Engineer: One residue stands out at this site: a tryptophan on a target helix, a broad aromatic surface in a largely charged and polar neighborhood. The target is a winged helix-turn-helix transcriptional regulator from bacteria, and the binder is a nanobody.

Target sequence: MRAALDITCIYMYLRVQGKFMKLQSLPCYCATVRQVARAVTVLYEELLADSGLHATQYTALQVLDSVPNLTTTELAEAIGIDQTTATRTLALIRKGGLAIDTVGDDRRQRRWVLTAEGQARLRKLRPTWEAAQEAFEKRLGRAQAMALKKASYLAASRLTSS

Starting nanobody sequence: QVQLVESGGGSVQAGGSLRLSCAASGTGSPLDIYGWFRQAPGKEREGVAALNLIPDSTYYADSVKGRFTVSLDNAKNTVYLQMNSLKPEDTALYYCAAGYGFNFRILNPRNYYYWGQGTQVTVSA

The predicted pose of the binder on its target:
């Protein structure tokens, strides 16, 4: 696992002149989608580097701002991440003072809302996130960026439904 | 960097029709939701109608269903709100807004990053 991640980082971060360390076209659908996911993640993480938030944390803030009172499971389903990742992401956001969990009406599950600080942080970071969106578009072209986003959503929906 | 300019507001008698237009221009990220919001004096801003491009769908507040239609002309980058069977309670300042899509809560103003200046609609009894 770590060796594969190290090789991917070398391909994506290091472009050595005169060597064949370039991104390769791969025959596997899964591997190809992972190449895109890693490349997009690097781009967004670089632009968010000074924010103190990772891309997944930023997405969690966006979702909770739009739909308060989600459970951890509901947030995980909305974003398409596993339960363990959602739990860790929310714990970090809570530790930073950006969200809190409360006991819901059913008293059986914890429900999440942004704090005032979390809402303010999201507004403050909006220009940075928009710069990442624009950087993505500049590299792909606007039409292809939108087409990729639409195809990716439709694929994720079909692959996660029975 | 996206600018939204509304037009088509005015005064009309109850039962009449108006069509609002919202021309989108400028540079920036591709937007995948467009919405119409309204605010009457002394009331909170409320969502009226919205388009989602991913997936392609339209949404309406219960108070306007069957009377209002939202549409997009991709070639002109223009969003329309056709308002039929207007009532005095439709009197408000109408705003065009644009943002990034969430399938849930598309009439929530927090999903919209760019806003127009508004166009007044007045419906007389």
């Amino acid at each position: 696992m770590r060796a594969a991640l190290d090789i991917t980082c070398i391909y994506m971060y290091l472009r050595v002149q005169g060597k064949f360390m370039k991104l390769q076209s791969l025959p596997c659908y899964c591997a190809t989608v992972r190449q895109v996911a890693r490349a997009v993640t690097v781009l967004y993480e670089e632009l968010l580097a000074d924010s103190g938030l990772h891309a997944t944390q930023y997405t969690a803030l966006q979702v909770l701002d739009s739909v308060p009172n989600l459970t951890t499971t509901e947030l995980a389903e909305a974003i398409g991440i596993d339960q363990t990742t959602a739990t860790r992401t929310l714990a970090l956001i809570r530790k930073g003072g950006l969200a809190i969990d409360t006991v819901g009406d059913d008293r059986r599950q914890r429900r999440w809302v942004l704090t005032a600080e979390g809402q303010a942080r999201l507004r403050k970071l909006r220009p940075t996130w928009e710069a990442a969106q624009e950087a993505f578009e500049k590299r792909l072209g606007r039409a292809q960026a939108m087409a990729l986003k639409k195809a990716s959503y439709l694929a994720a929906s079909r692959l996660t439904s029975s | 960097q996206v600018q939204l300019v509304e037009s088509g507001g005015g005064s009309v008698q109850a039962g009449g029709s108006l069509r609002l237009s919202c021309a989108a221009s400028g540079t920036g990220s591709p937007l995948d939701i467009y919405g119409w919001f309204r605010q009457a004096p002394g009331k909170e801003r409320e969502g009226v109608a919205a388009l989602n491009l991913i997936p392609d769908s339209t949404y309406y507040a219960d108070s306007v269903k069957g009377r209002f239609t939202v549409s997009l002309d991709n070639a002109k980058n223009t969003v329309y709100l056709q308002m039929n069977s207007l009532k005095p309670e439709d009197t408000a300042l109408y705003y065009c807004a644009a943002g990034y899509g969430f399938n849930f809560r598309i009439l929530n103003p927090r999903n919209y990053y760019y806003w127009g200046q508004g166009t007044q609609v007045t419906v007389s009894a």

Numbering runs sequentially along each chain. What does the nanobody do around that tryptophan?

Analyst: The tryptophan is the target's W129, and the starting design lays two CDR3 tyrosines, Y100 and Y113, against it. Further along CDR3, F102 meets the target's Q62 and V63, F104 meets V67, N111 hydrogen-bonds to S66, and R110 forms a salt bridge with D65. CDR1 and CDR2 cover a lysine-bearing stretch: the binder's D32 pairs with K149, D56 pairs with K150, and I54 sits among M146, K149, K150 and Y153. Nothing here rests on laboratory binding data; structures and outcomes alike are computed.

Engineer: Take D56S + N111T, one substitution in CDR2 and one in CDR3. How does that design compare with the parent?

Analyst: It ranks worse, so the starting design remains the parent. D56 had its salt bridge with the target's K150, and N111 its hydrogen bond to S66. The model doesn't settle on a placement for the new complex, so the replacement contacts can't be read. Serine has no charge to offer a lysine, which may contribute, but the pair doesn't show which substitution matters.

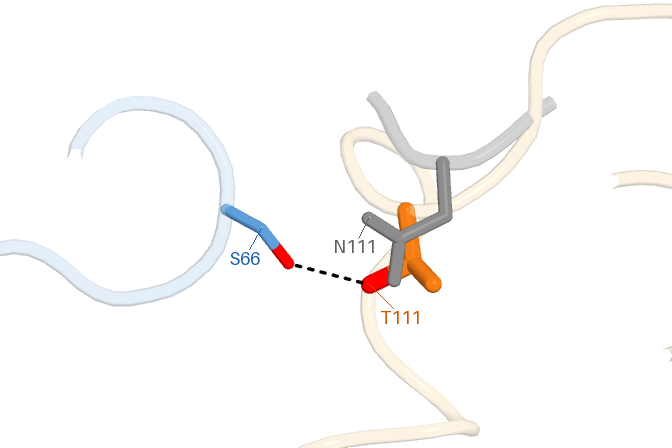
N111T in close-up, with the old side chain in gray, the new one in orange and the target's S66 in blue. Only one of the repeated predictions is pictured each time, with dashes for its possible hydrogen bonds; the description keeps to bonds found in a majority of the models.

Engineer: Next is F104Y in CDR3, which adds a hydroxyl to an aromatic ring facing the target's V67.

Analyst: The model sees hardly any difference, and the parent stays. Phenylalanine lies against V67, and so does tyrosine. The likely reason is that the ring is kept, while the added hydroxyl finds no recorded partner.

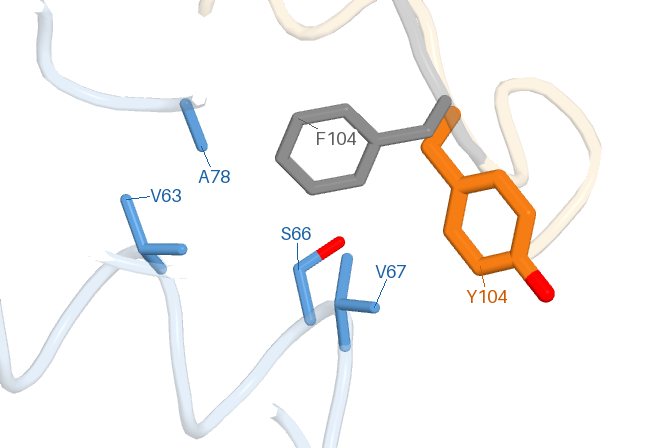
F104Y in close-up, near the target's V63, S66, V67 and A78.

Engineer: P55A trims a CDR2 proline beside the target's Y153. What does the model say?

Analyst: This design is more likely to bind, by the model, and becomes the parent. Both side chains rest against Y153, so the contacts don't explain the gain. Alanine is smaller and leaves the backbone freer than proline does; perhaps the loop settles better, but that is only an inference.

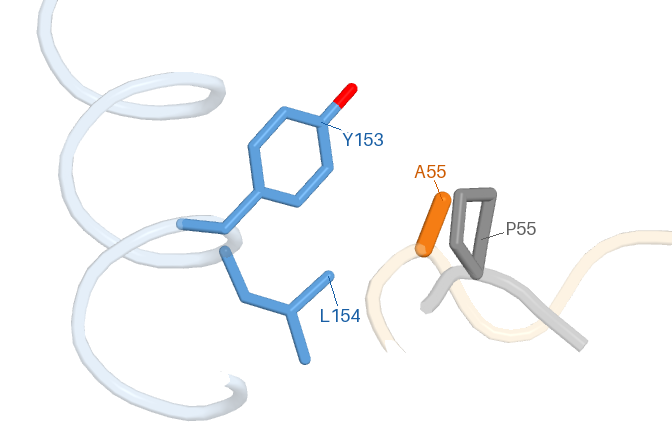
P55A in close-up, with the target's Y153 and L154.

Engineer: On the A55 parent, consider P30F + Y113D. One puts an aromatic ring in CDR1; the other replaces a CDR3 tyrosine with an acid.

Analyst: It ranks about level with the parent, which isn't replaced. P30 was lying against the target's E137 and R142, whereas F30 only grazes M146. At 113, tyrosine's contact with R126 gives way to an aspartate that touches the same arginine and forms a salt bridge with it. Opposite charges make that bridge reasonable, and it may offset what is lost at position 30, though the pair can't prove it.

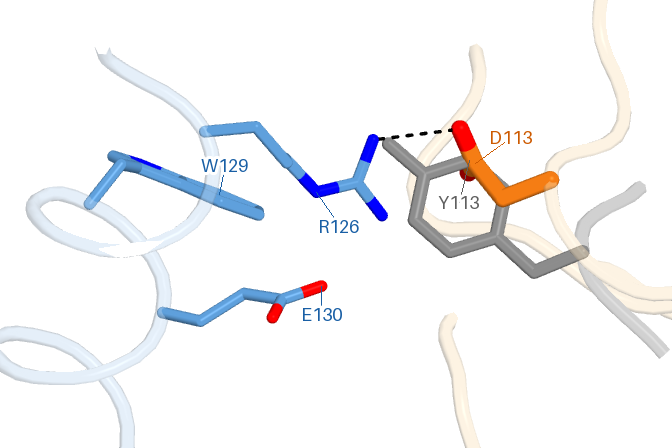
Y113D in close-up, with the target's R126, W129 and E130.

Engineer: L31P swaps a greasy CDR1 side chain for a proline. Does it matter?

Analyst: It does: the design ranks better and is carried forward. Neither L31 nor P31 has more than a marginal contact with the target's M146. The recorded change is next door but one, where the binder's S29 gains a hydrogen bond to E137. Proline restricts the backbone, so it may help CDR1 hold a useful shape.

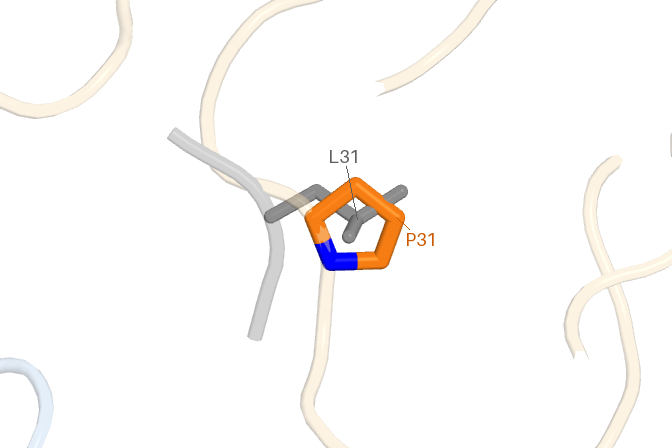
L31P in close-up; no target residue is near enough to be drawn.

Engineer: With A55 and P31 in the parent, D56S + N111K puts serine opposite the target's K150 and a lysine near S66.

Analyst: That design is less likely to bind, by the model, and the parent holds. S56 keeps a hydrogen bond to K150 but not the salt bridge, and K111 lies against S66 without N111's hydrogen bond. Some contacts appear elsewhere, including one from Y114 to the target's E130, yet they don't lift the ranking. Losing the charge pair at K150 is a plausible cause, but the two substitutions remain entangled.

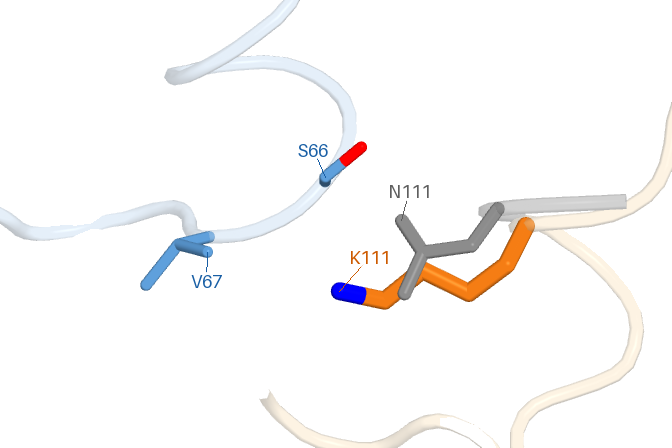
N111K in close-up, with the target's S66 and V67.

Engineer: D56Y changes position 56 alone, replacing the acid with a large aromatic.

Analyst: It ranks worse, and the parent stays. D56 makes a salt bridge with the target's K150; Y56 makes only slight contact with it. Here the effect belongs to one substitution, and the simplest inference is that a neutral ring doesn't replace a negative charge facing a lysine.

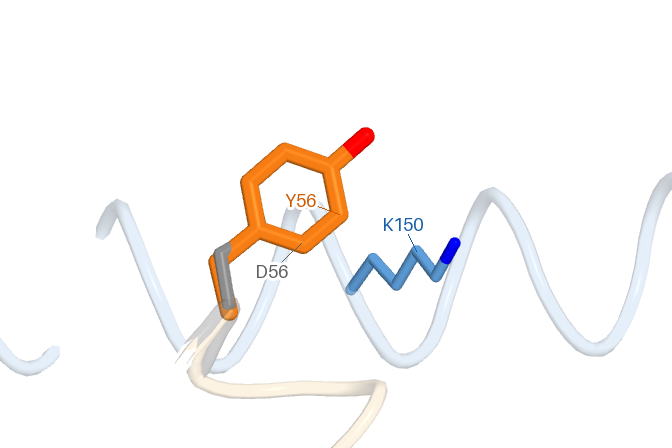
D56Y in close-up, with the target's K150.

Engineer: I54M + Y113G alters CDR2 and CDR3 together: one greasy side chain for another, and a tyrosine for no side chain at all.

Analyst: The predicted ranking falls a long way, so the parent is kept. I54 had been lying against the target's K149, K150 and Y153, and Y113 against R126 and W129. The model gives no dependable placement for the new design, so its contacts say little. Glycine removes the whole aromatic surface at 113, which probably hurts, but methionine's share is unknown.

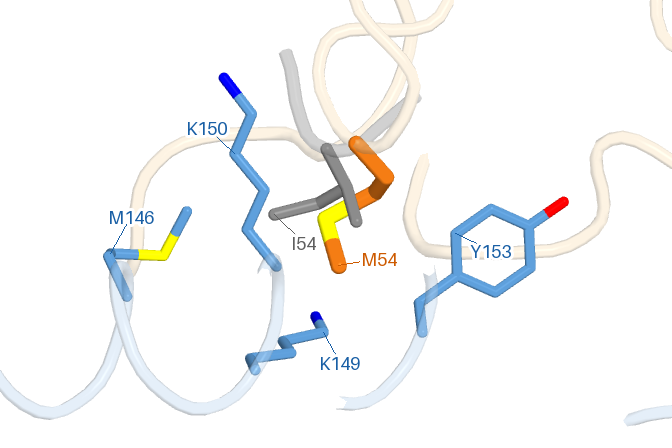
I54M in close-up, with the target's M146, K149, K150 and Y153.

Engineer: D32E keeps the negative charge in CDR1 and lengthens the side chain. Is that a safe exchange?

Analyst: Not by the model, which puts this design far below the parent; D32 stays. Both acids form the salt bridge with the target's K149 and both touch M146, with E32 also resting against K149. The listed contacts therefore don't explain the drop. Since the charge is unchanged, the extra length may be what fits poorly.

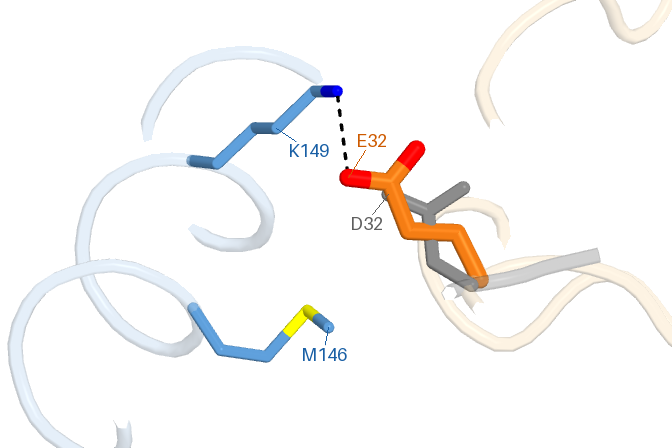
D32E in close-up, with the target's M146 and K149.

Engineer: G101Y introduces a large aromatic into CDR3, right beside Y100.

Analyst: The design is much less likely to bind, by the model, and the parent is unchanged. G101 had only a passing contact with the target's K149, and Y101 finds no steady one. A55 loses its contact with Y153, while T27 and Y114 gain hydrogen bonds to R142 and E130. A bulky side chain without a partner may disturb the loop, though the contacts don't settle it.

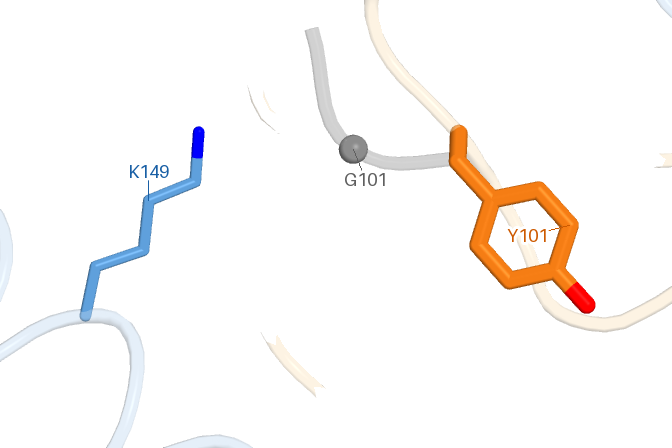
G101Y in close-up, with the target's K149.

Engineer: I54S + N111D pairs a small polar residue in CDR2 with an acid in CDR3.

Analyst: It ranks far worse, and the parent remains. I54 was resting against the target's K149, K150 and Y153, and N111 was hydrogen-bonded to S66. Again the modelled complex is too uncertain to read new contacts. Serine offers much less greasy surface than isoleucine, a likely part of the problem, but N111D could also contribute.

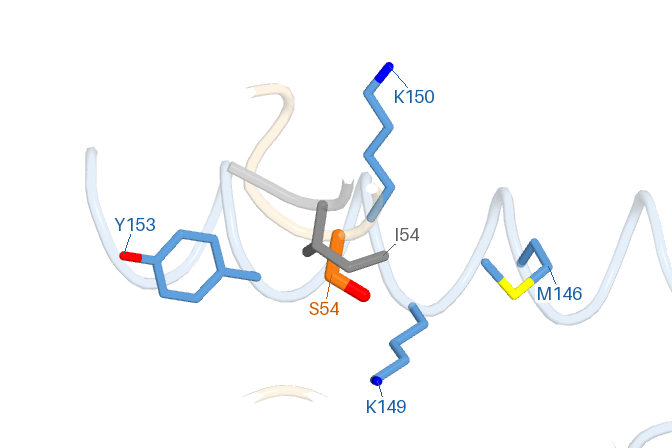
I54S in close-up, with the target's M146, K149, K150 and Y153.

Engineer: P30I + F104L puts branched, greasy side chains at one CDR1 and one CDR3 position.

Analyst: The model ranks it better, and both substitutions join A55 and P31 in the parent. P30 had touched only R142; I30 lies against the target's E137, R142 and M146, and its backbone hydrogen-bonds to E137. L104 keeps F104's contact with V67. The wider contact at 30 may account for the gain, but the substitutions weren't separated.

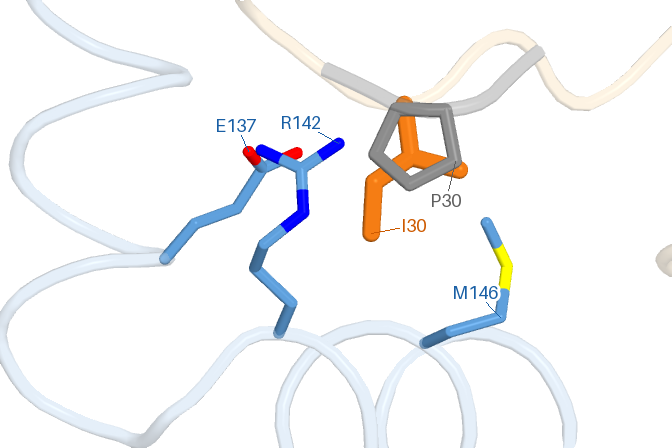
P30I in close-up, with the target's E137, R142 and M146.

Engineer: Back to CDR2 on this parent: I54H, changed alone.

Analyst: It drops far down the ranking, so I54 stays. Histidine still lies against the target's K149 and K150 but loses Y153. R110 gains a hydrogen bond to the backbone of D65, with no rescue. A polar ring probably suits this spot less well than isoleucine's greasy surface.

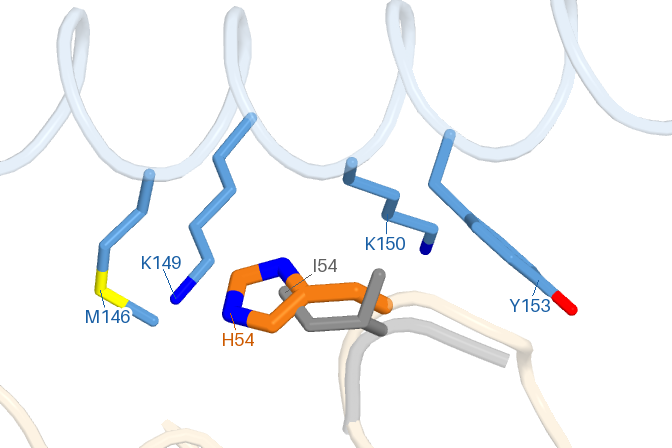
I54H in close-up, with the target's M146, K149, K150 and Y153.

Engineer: Y113D was seen earlier alongside P30F. What does it do by itself on the current parent?

Analyst: Alone, it is less likely to bind, by the model, and Y113 is retained. The aspartate forms a salt bridge with the target's R126 but gives up tyrosine's contact with W129 and its backbone hydrogen bond to R126. Contacts from R105, N108 and R110 also disappear. One charge pair seems not to repay the lost aromatic surface. The earlier pair sat on a different parent, so the two results needn't conflict.

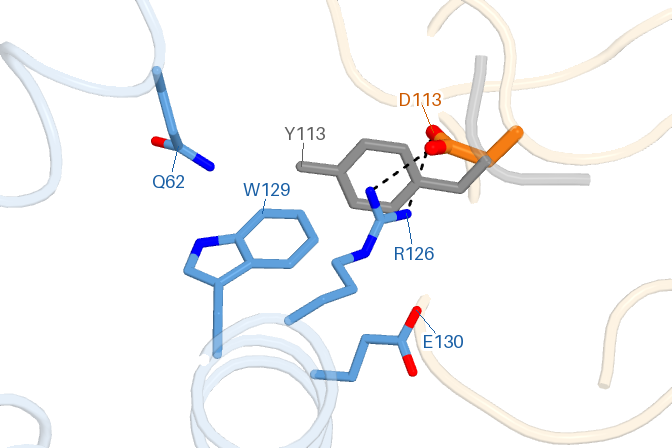
Y113D in close-up, with the target's Q62, R126, W129 and E130.

Engineer: I54D places an acid between two target lysines. Does the charge help there?

Analyst: It ranks far worse despite forming a salt bridge with K149, and the parent stays. D54 still touches the target's K150 and Y153, while S29 loses its hydrogen bond to E137. The inference is that greasy surface is worth more here than another charge.

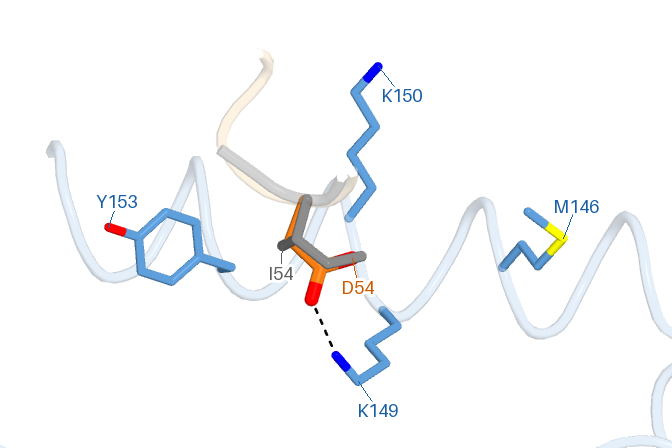
I54D in close-up, with the target's M146, K149, K150 and Y153.

Engineer: Y100A returns to the tryptophan, cutting a tyrosine back to a methyl group.

Analyst: The design is far less likely to bind, by the model, and Y100 is kept. Alanine still touches the target's W129, but with much less surface and no ring, which probably explains much of the fall. Contacts from S29, R110 and Y113 are lost as well.

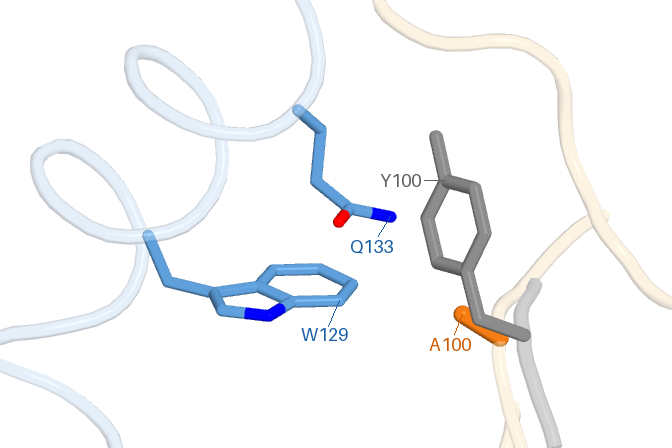
Y100A in close-up, with the target's W129 and Q133.

Engineer: Which design stands at the end?

Analyst: The parent carrying P30I, L31P, P55A and F104L is the overall best, and it ranks far better than the starting design.

Final nanobody sequence: QVQLVESGGGSVQAGGSLRLSCAASGTGSIPDIYGWFRQAPGKEREGVAALNLIADSTYYADSVKGRFTVSLDNAKNTVYLQMNSLKPEDTALYYCAAGYGFNLRILNPRNYYYWGQGTQVTVSA

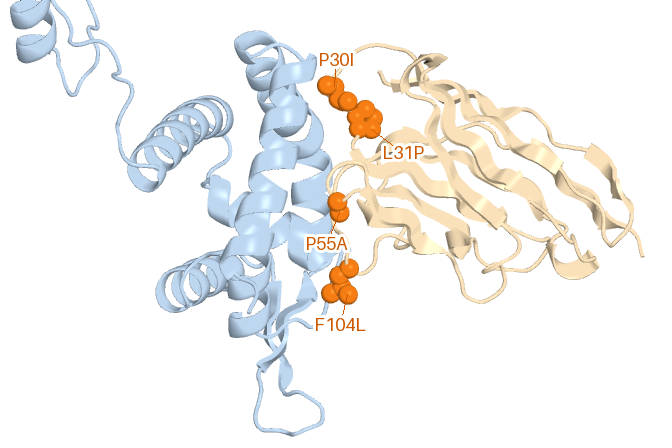
The whole final complex, with the target in pale blue, the binder in pale orange and the side chains that differ from the start as orange spheres.

Engineer: So what does this target want from a binder?

Analyst: The predictions favor aromatic side chains against W129: Y100 above all, with Y113 beside it. Position 54 favors isoleucine, among K149, K150 and Y153. Histidine and aspartate each fail there alone; serine and methionine appear only in losing pairs, so their own effects are less certain.

The lysines favor acids at the right positions. D56 suits K150, and tyrosine is a poor substitute; serine lost too, but always with a change at N111. D32 suits K149, and even glutamate is predicted to cost a lot. N111, bonded to S66, is best left alone, though no substitution there was tested singly.

Position 104 needs a greasy contact with V67: tyrosine changes little, and leucine works alongside I30. In CDR1 and CDR2, P31 and A55 are favored for reasons the contacts only partly reveal. What to avoid is bulk at G101, and trading greasy or aromatic surface for charge at 54 or 113. F102, N103, R110 and Y114 also make contacts, but no substitution tests them, so their importance remains open.